Q: The target is a nucleotidyltransferase family protein from Gammaproteobacteria. Nothing here was measured: the structures are computed, and each mutation's effect is inferred from how a structure prediction model scores the interface.
Target sequence: MRVVIAILAAGKAARFGRQKLLETWRGNPVLEHVLTAATEAGSGNVLLVTGDEPFAELAANYSARVVCNPGFENGIGTSIAASADACDGETEALVIVLGDQPLVTAAHLRALVATWDGEEGGIVATSYADTQGPPVLFGSAYFSELASLNDDSGAKRILRAHAERVGTVTFEPAAFDVDTPDDLARLD
Starting binder sequence: SLSLAEQVAELMERFPDELAPYLELIANGEITSEDIREIARKLGVPEEVVSVWVAVRESAIRKARRAQ

The predicted pose of the binder on its target:
């Protein structure tokens, strides 16, 4: 079973600048926590989707393939599209993970794959606090639709459009993302 | 052994009745460091696990409000 895990690291960091993913949390950069989880969950199929910050040393240290998204300023949908475009014809599912979710674990990423019914038309989302979001697994039937994304609505629009196909795995810690300096400070 | 994230994930499953009264305090921004210490003491879990659980709940509430 060929599953690609794509870490989206190209987002605008207007409140932080690009440095938020390099800010240290519990001794390591925020992005490194996500790279660790993806690498431990994956079978060598990890993409790191980048904008103007290349994260070259982190990508090399974790054997992640860098996918540069020159359209990153147009919205997170363009990074999802770049992920889908990087999948080859043997790819059966794509897991979208945000680079700013440092509490995501390898066990949770594996649980998404385990919950997936193996059908190309399957979707498995993470559930927290009565909402759904990343990390999300998409079967290959959605790759063309994902590749057409070009705005900030991202995965939520596709989840709503295909709600009857969406399985879930509850994992409340995935609700935490790093958006402001105060988010890091709350962890002390 | 469970990671920090896994310990946080289990709190509401293990202690739903004990944590439920604090959910409104978290939603209103009224949770204090003293509340965190008391929760940790009462549940017998590390303060860090409770502190991160609070941060997670705050983030989830913000996401739910933005989705409305």
């Amino acid at each position: 079973m060929r599953v690609v895990i794509a870490i989206l690291a190209a987002g605008k960091a207007a409140r932080f600048g690009r440095q938020k993913l390099l800010e240290t949390w519990r001794g390591n950069p925020v992005l490194e926590h996500v790279l660790t989880a993806a690498t431990e969950a994956g079978s060598g199929n990890v993409l790191l989707v980048t904008g103007d910050e290349p994260f070259a040393e982190l990508a090399a240290n974790y054997s992640a393939r860098v996918v540069c998204n020159p359209g990153f300023e147009n919205g997170i949908g363009t990074s999802i599209a770049a992920s889908a475009d990087a999948c080859d014809g043997e790819t059966e599912a794509l897991v979208i993970v945000l680079g700013d979710q440092p509490l995501v674990t390898a066990a949770h990423l594996r649980a998404l794959v385990a919950t997936w019914d193996g059908e190309e038309g399957g979707i498995v989302a993470t559930s927290y606090a009565d909402t759904q979001g990343p990390p999300v697994l998409f079967g290959s039937a959605y790759f063309s639709e994902l590749a057409s994304l070009n705005d900030d609505s991202g995965a939520k629009r596709i989840l709503r459009a295909h709600a009857e196909r969406v399985g879930t795995v509850t994992f409340e810690p995935a609700a935490f993302d790093v958006d402001t300096p105060d988010d890091l400070a709350r962890l002390d | 052994s469970l990671s920090l994230a896994e310990q946080v994930a289990e709190l509401m499953e293990r202690f739903p009745d004990e944590l439920a009264p604090y959910l409104e305090l978290i939603a209103n921004g009224e949770i204090t460091s003293e509340d965190i210490r008391e929760i940790a003491r009462k549940l017998g879990v590390p303060e860090e696990v409770v502190s991160v659980w609070v941060a997670v709940r705050e983030s989830a509430i913000r996401k739910a409000r933005r989705a409305q």
The first variant carries A55G, V56M, A60W and R62H, all on the binder's helix 4. How does it fare?

A: It is predicted to be strongly deleterious, so the starting design remains the parent. There, A55 packs against the target's F176, V56 lies against E172 and P173, A60 only grazes A129 and A175, and R62 sits near R186, a like charge. The model finds no reliable placement for the variant, so its new contacts can't be read. A large W replacing a small A may be too bulky here, but four mutations came together.

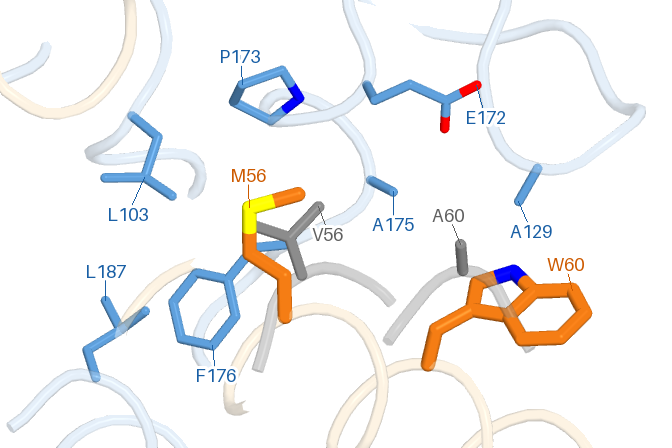
V56M and A60W on the binder, with target residues including E172, P173, A129 and A175; old side chains are gray, new ones orange and the target's blue. Only one of the repeated predictions is pictured each time, with dashes for its possible hydrogen bonds; a bond that most other predictions lack is treated as absent in the text.

Q: What about V8I, A55N, S59Y and A64V on the same parent?

A: The modelled interface deteriorates badly, and the parent stays. This happens despite new contacts: I8 rests on the target's P173, V64 on A129, and Y59 on A175 and F176 while hydrogen-bonding to D177. N55, however, trades the parent's contact with F176 for R186 and its backbone. Elsewhere, the binder's E58 loses its salt bridge with R186. Putting a polar side chain where A55 met an aromatic ring probably costs something, though the mutations aren't separated.

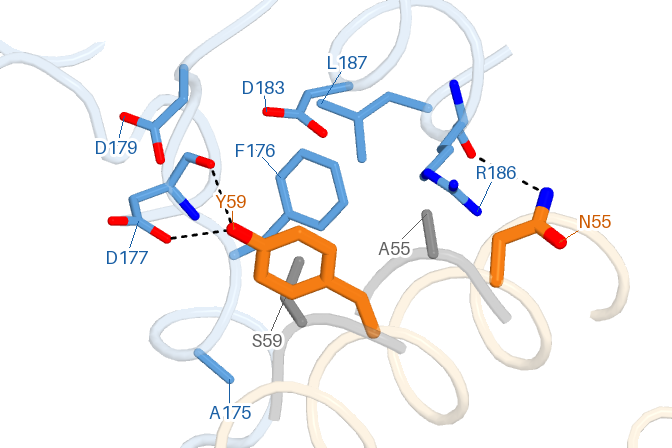
S59Y and A55N on the binder, near target residues A175, F176, D177 and R186.

Q: Next come A5L and E6D on helix 1, R41E on helix 3 and S59N on helix 4.

A: This variant scores far below the parent, which is kept. L5 still covers the target's L103 and adds T105, D6 gains a hydrogen bond to T105, and N59 keeps F176 while bonding to D183. Residue 41 has no steady target contact before or after. The losses lie elsewhere: L4 leaves R26, V52 leaves L187, and A55 swaps F176 for L187. Perhaps the larger L5 disturbs the fit, but the contacts don't prove it.

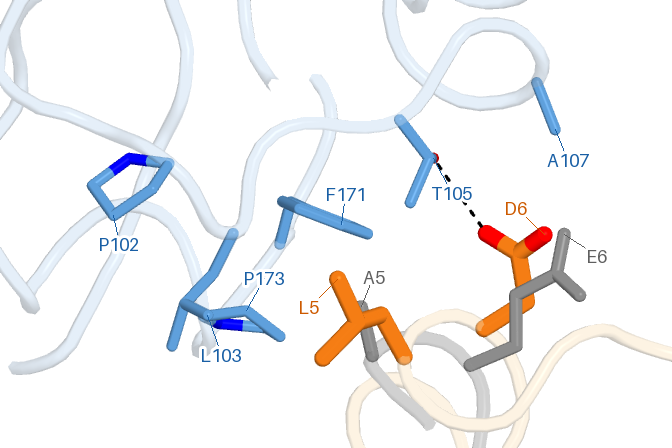
A5L and E6D on the binder, near target residues L103, T105 and A107.

Q: Now A5G, A9Y, E58P and K63E, again on the starting design.

A: Predicted to bind much more weakly, this one is also set aside. In the parent, A5 touches the target's L103, A9 packs on F171 and P173, E58 pairs with R186, and K63 pairs with D177 while lying on Y128 and A175. The variant has no dependable pose. K63E sets a negative charge against D177, and E58P removes the charge facing R186, so electrostatics is a plausible reason.

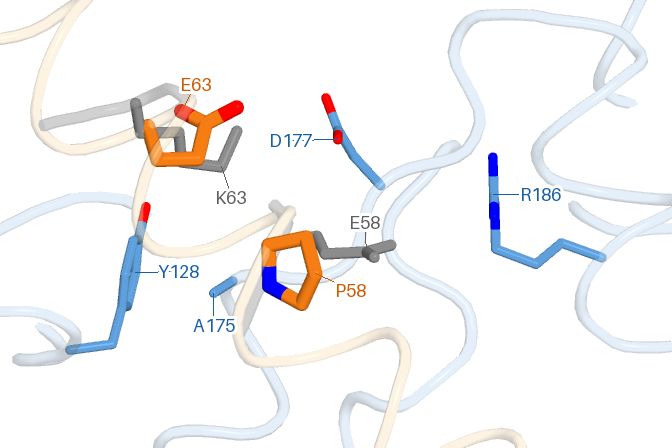
K63E and E58P on the binder, near target residues Y128, A175, D177 and R186.

Q: Suppose the parent takes A5Y, V52L, V56Y and R62E instead.

A: The mutations are together strongly deleterious by prediction, and the parent is unchanged. It uses A5 against the target's L103, V52 against L103 and L187, and V56 against E172 and P173. With the variant, the model can't place the binder confidently. R62E does put a negative charge near R186, which looks favorable on paper, yet it doesn't rescue the set. The larger side chains at 5, 52 and 56 may simply not fit.

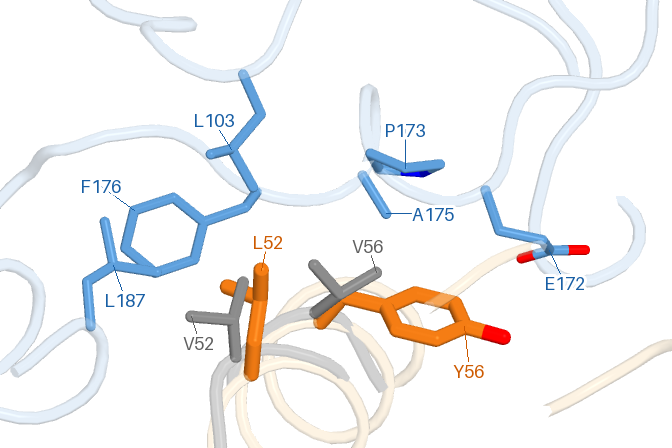
V56Y and V52L on the binder, near target residues L103, L187, E172 and P173.

Q: A smaller change: S59N with K63R.

A: The interface is predicted to be plainly worse, so neither mutation is carried forward. N59 keeps its contact with the target's F176 and bonds to the backbone of D177. R63 still lies on Y128 and A175, and adds hydrogen bonds to Y128 and to the backbones of A174 and A175, but the parent's K63 salt bridge with D177 is gone. That loss may outweigh the gains, even though R is also positive.

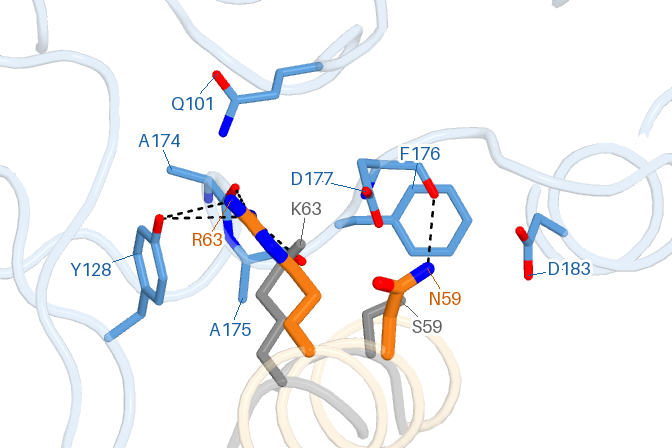
K63R and S59N on the binder, near target residues Y128, A175, F176 and D177.

Q: What do E6W, E48D, R57E and S59H do to the parent?

A: They leave it scoring far higher than the variant. D48 preserves the salt bridge with the target's R26, W6 packs on A107 where E6 barely reached, and H59 holds F176 and bonds to D177. The clear loss is at 57: R pairs with the target's E172, whereas E, a like charge, makes no steady contact. That is a likely contributor. V52, A55 and V56 also lose contacts with L187, F176 and E172 respectively.

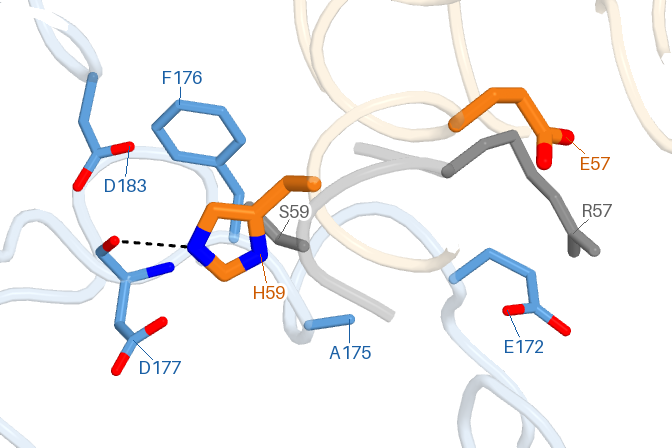
S59H and R57E on the binder, near target residues E172, F176 and D177.

Q: And V52Y, V56I, A60L and K63Y, all on helix 4?

A: A large predicted loss, and the parent stands. Its V52 and V56 cover the target's L103, L187, E172 and P173, while K63 supplies the charge that meets D177. No trustworthy pose emerges for the variant. Y63 can't form that salt bridge, which offers one reason. V56I is a modest change in size, but nothing here shows whether it is harmless.

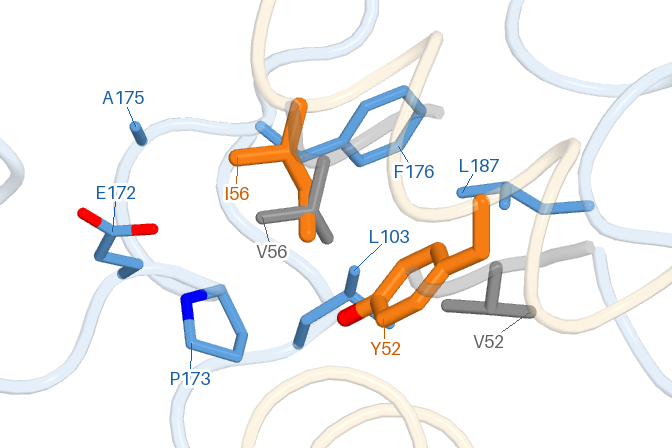
V56I and V52Y on the binder, near target residues L103, L187, E172 and P173.

Q: The same parent can also take E6R, A55L, S59N and R62T.

A: The combination is predicted to be strongly deleterious and isn't kept. L55 actually widens the contact, from the target's F176 alone to F176, R186 and L187, and N59 still packs on F176. R6 and T62 have no steady target contact, so T62 also ends the like-charge approach to R186. The listed contacts don't account for so large a drop.

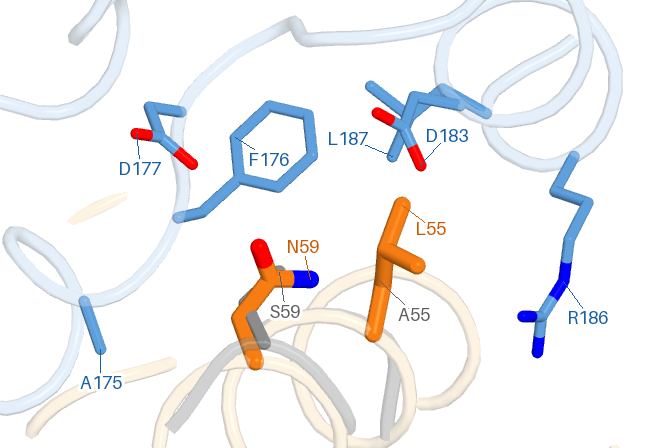
A55L and S59N on the binder, near target residues F176, R186 and L187.

Q: Try just two: V8I and V52K.

A: The variant is expected to bind more weakly, by a plain margin, and the parent remains. I8 packs on the target's P173. K52 gives up L103, keeps L187, and reaches R186 and D188, including D188's backbone. Meanwhile A55 loses F176 and K63 loses Y128. A positive charge beside R186, in place of a nonpolar V, is a reasonable suspect.

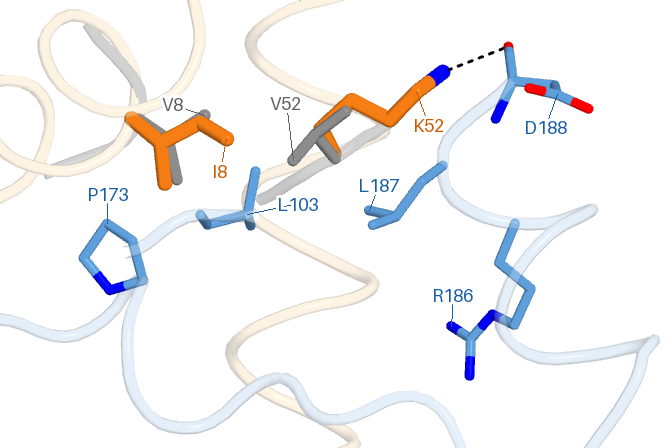
V52K and V8I on the binder, near target residues L103, P173, R186 and D188.

Q: Another pair: A55I with S59A.

A: This pair is predicted to be beneficial, and the variant becomes the new parent. I55 extends A55's contact with the target's F176 to R186 and L187. A59 gives up F176 and packs on A175 instead. More nonpolar surface against F176 and L187 probably helps. Still, L55 made the same contacts in a losing combination, so the company matters, and the two mutations here aren't separated.

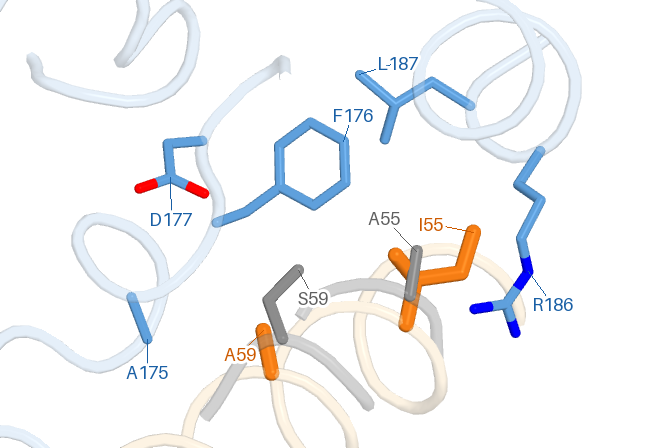
A55I and S59A on the binder, near target residues A175, F176, R186 and L187.

Q: With I55 and A59 now in the parent, consider A5F, A59N, A60Q and K63R.

A: The modelled interface deteriorates sharply, so the new parent is retained. It has A5 on the target's L103, A59 on A175, A60 on Y128, and K63 paired with D177. The variant yields no confident placement to compare. Two small nonpolar residues on helix 4 become polar, and A5 becomes a bulky aromatic; either could hurt, but the blame can't be divided.

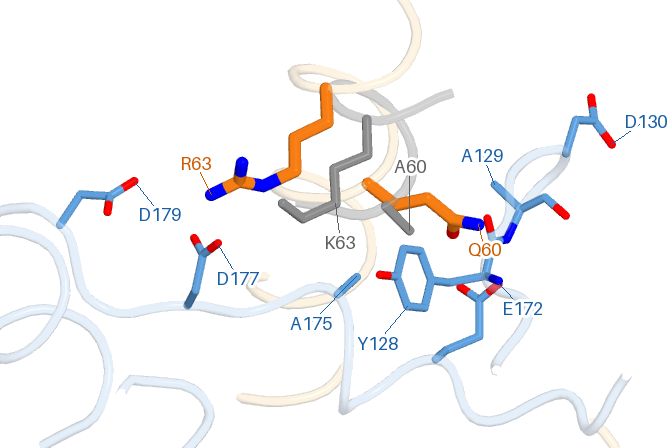
K63R and A60Q, with the variant laid onto the parent's pose, near target residues Y128, A175 and D177.

Q: What of A5P, E6D, S51R and A64R?

A: The four are together predicted to bind more tightly, and this variant is the parent from here on. P5 keeps the target's L103 and adds T105, to which D6 now hydrogen-bonds. R51, replacing an S with no steady contact, bonds to the backbones of R186, L187 and D188. R64 pairs with D130 and bonds to the backbone of A129. New polar and charged contacts at the rim plausibly help, though no single mutation can claim the gain.

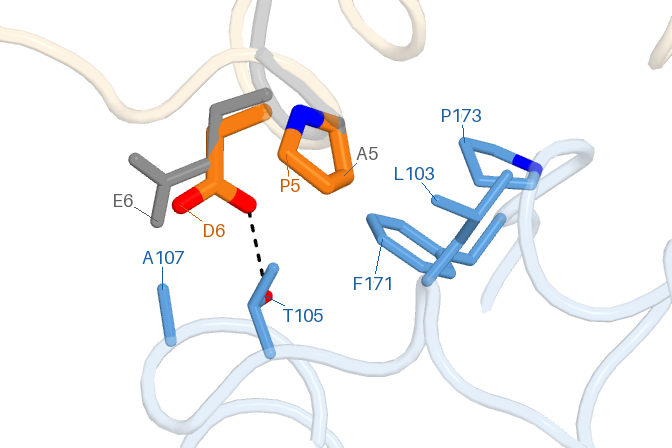
A5P and E6D on the binder, near target residues L103, T105 and A107.

Q: On that parent, how do V56M, R62W, K63L and R64E score?

A: Far below it, so none is adopted. The parent's K63 and R64 pair with the target's D177 and D130. L63 has no charge to offer, and E64 would bring a negative one towards D130, a likely source of trouble. The model gives no reliable pose, leaving the parts played by M56 and W62 unknown.

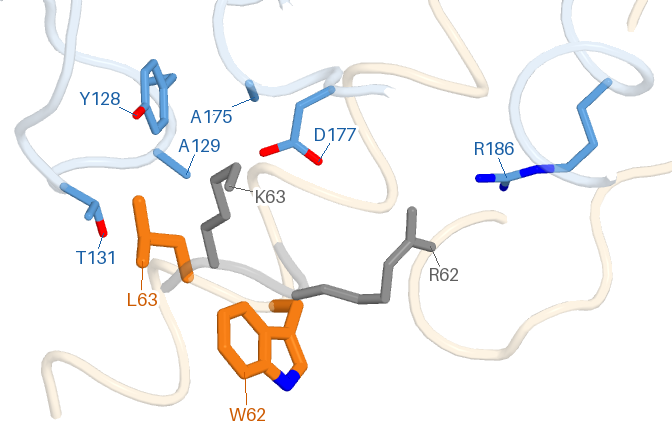
K63L and R62W, with the variant laid onto the parent's pose, near target residues Y128, A175, D177 and R186.

Q: Then P5I with I55Q?

A: That variant is predicted to be strongly deleterious, and P5 and I55 stay. I5 retains the target's L103 and T105 and even adds P173. Q55 keeps L187 and bonds to the backbone of R186, but no longer packs on F176. Replacing a nonpolar side chain with a polar one there is the likelier problem. R51 also loses its bonds to the backbones of R186 and D188.

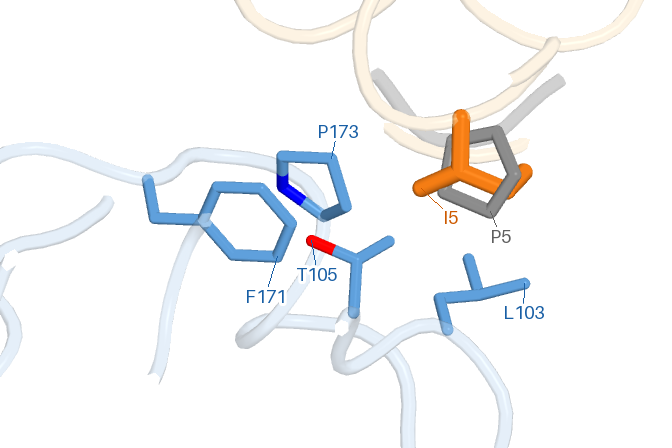
P5I on the binder, near target residues L103, T105, F171 and P173.

Q: And D6E with R64A?

A: Neutral: the variant scores about level with the parent, which is kept. E6 makes the same hydrogen bond to the target's T105 as D6. A64 loses R64's salt bridge with D130 and only brushes A129, D130 and T131. R64 may therefore add little, unless D6E offsets its loss.

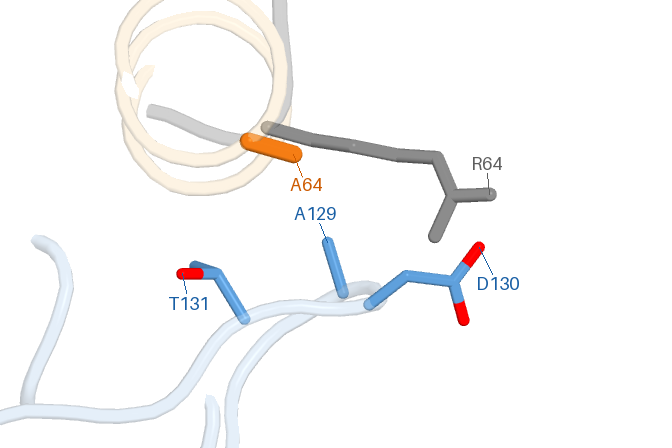
R64A on the binder, near target residues A129, D130 and T131.

Q: Which design is best overall?

A: The parent carrying A5P, E6D, S51R, A55I, S59A and A64R, which is predicted to be far better than the starting design.
Best binder sequence: SLSLPDQVAELMERFPDELAPYLELIANGEITSEDIREIARKLGVPEEVVRVWVIVREAAIRKRRRAQ

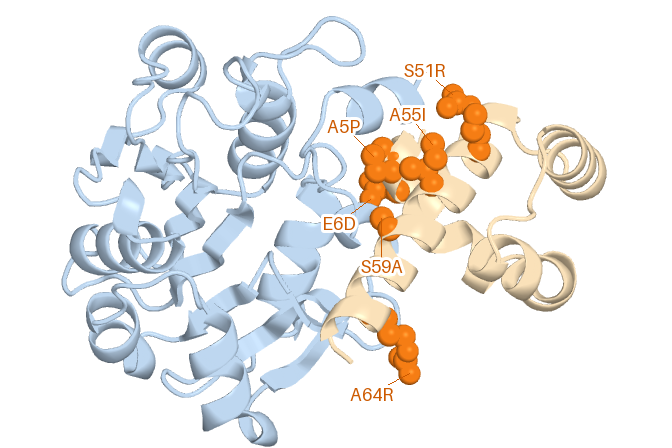
The whole complex, target pale blue and binder pale orange, with side chains that differ from the start as orange spheres.

Q: So what does this target want from a binder?

A: The predictions favor a helix 4 with a nonpolar face and charged flanks. Position 55 should be nonpolar and able to cover the target's F176 and L187: I appears in the gain, while G, N and Q appear only in losses, as does L in mixed company. V suits 52 and 56, where every substitution tried came in a losing set. Small A is favored at 59 and 60; N, H and Y at 59 never accompanied a gain, despite added hydrogen bonds.

Charge should complement the target: K63 facing D177, R57 facing E172, E58 facing R186 and E48 facing R26. Avoid reversing these charges, and avoid even R at 63. R51 looks useful for reaching the backbone around L187, though it was tested only in company, and R64 seems optional. R62 sits near a like charge, yet no replacement tried there came with a gain.

On helix 1, small A9 suits F171 and P173, P5 suits L103 and T105, and an acid at 6, D or E, can bond to T105. Larger side chains at 5 appeared only in losing sets. Because most mutations were tested together, these remain leanings of the model, not proven rules.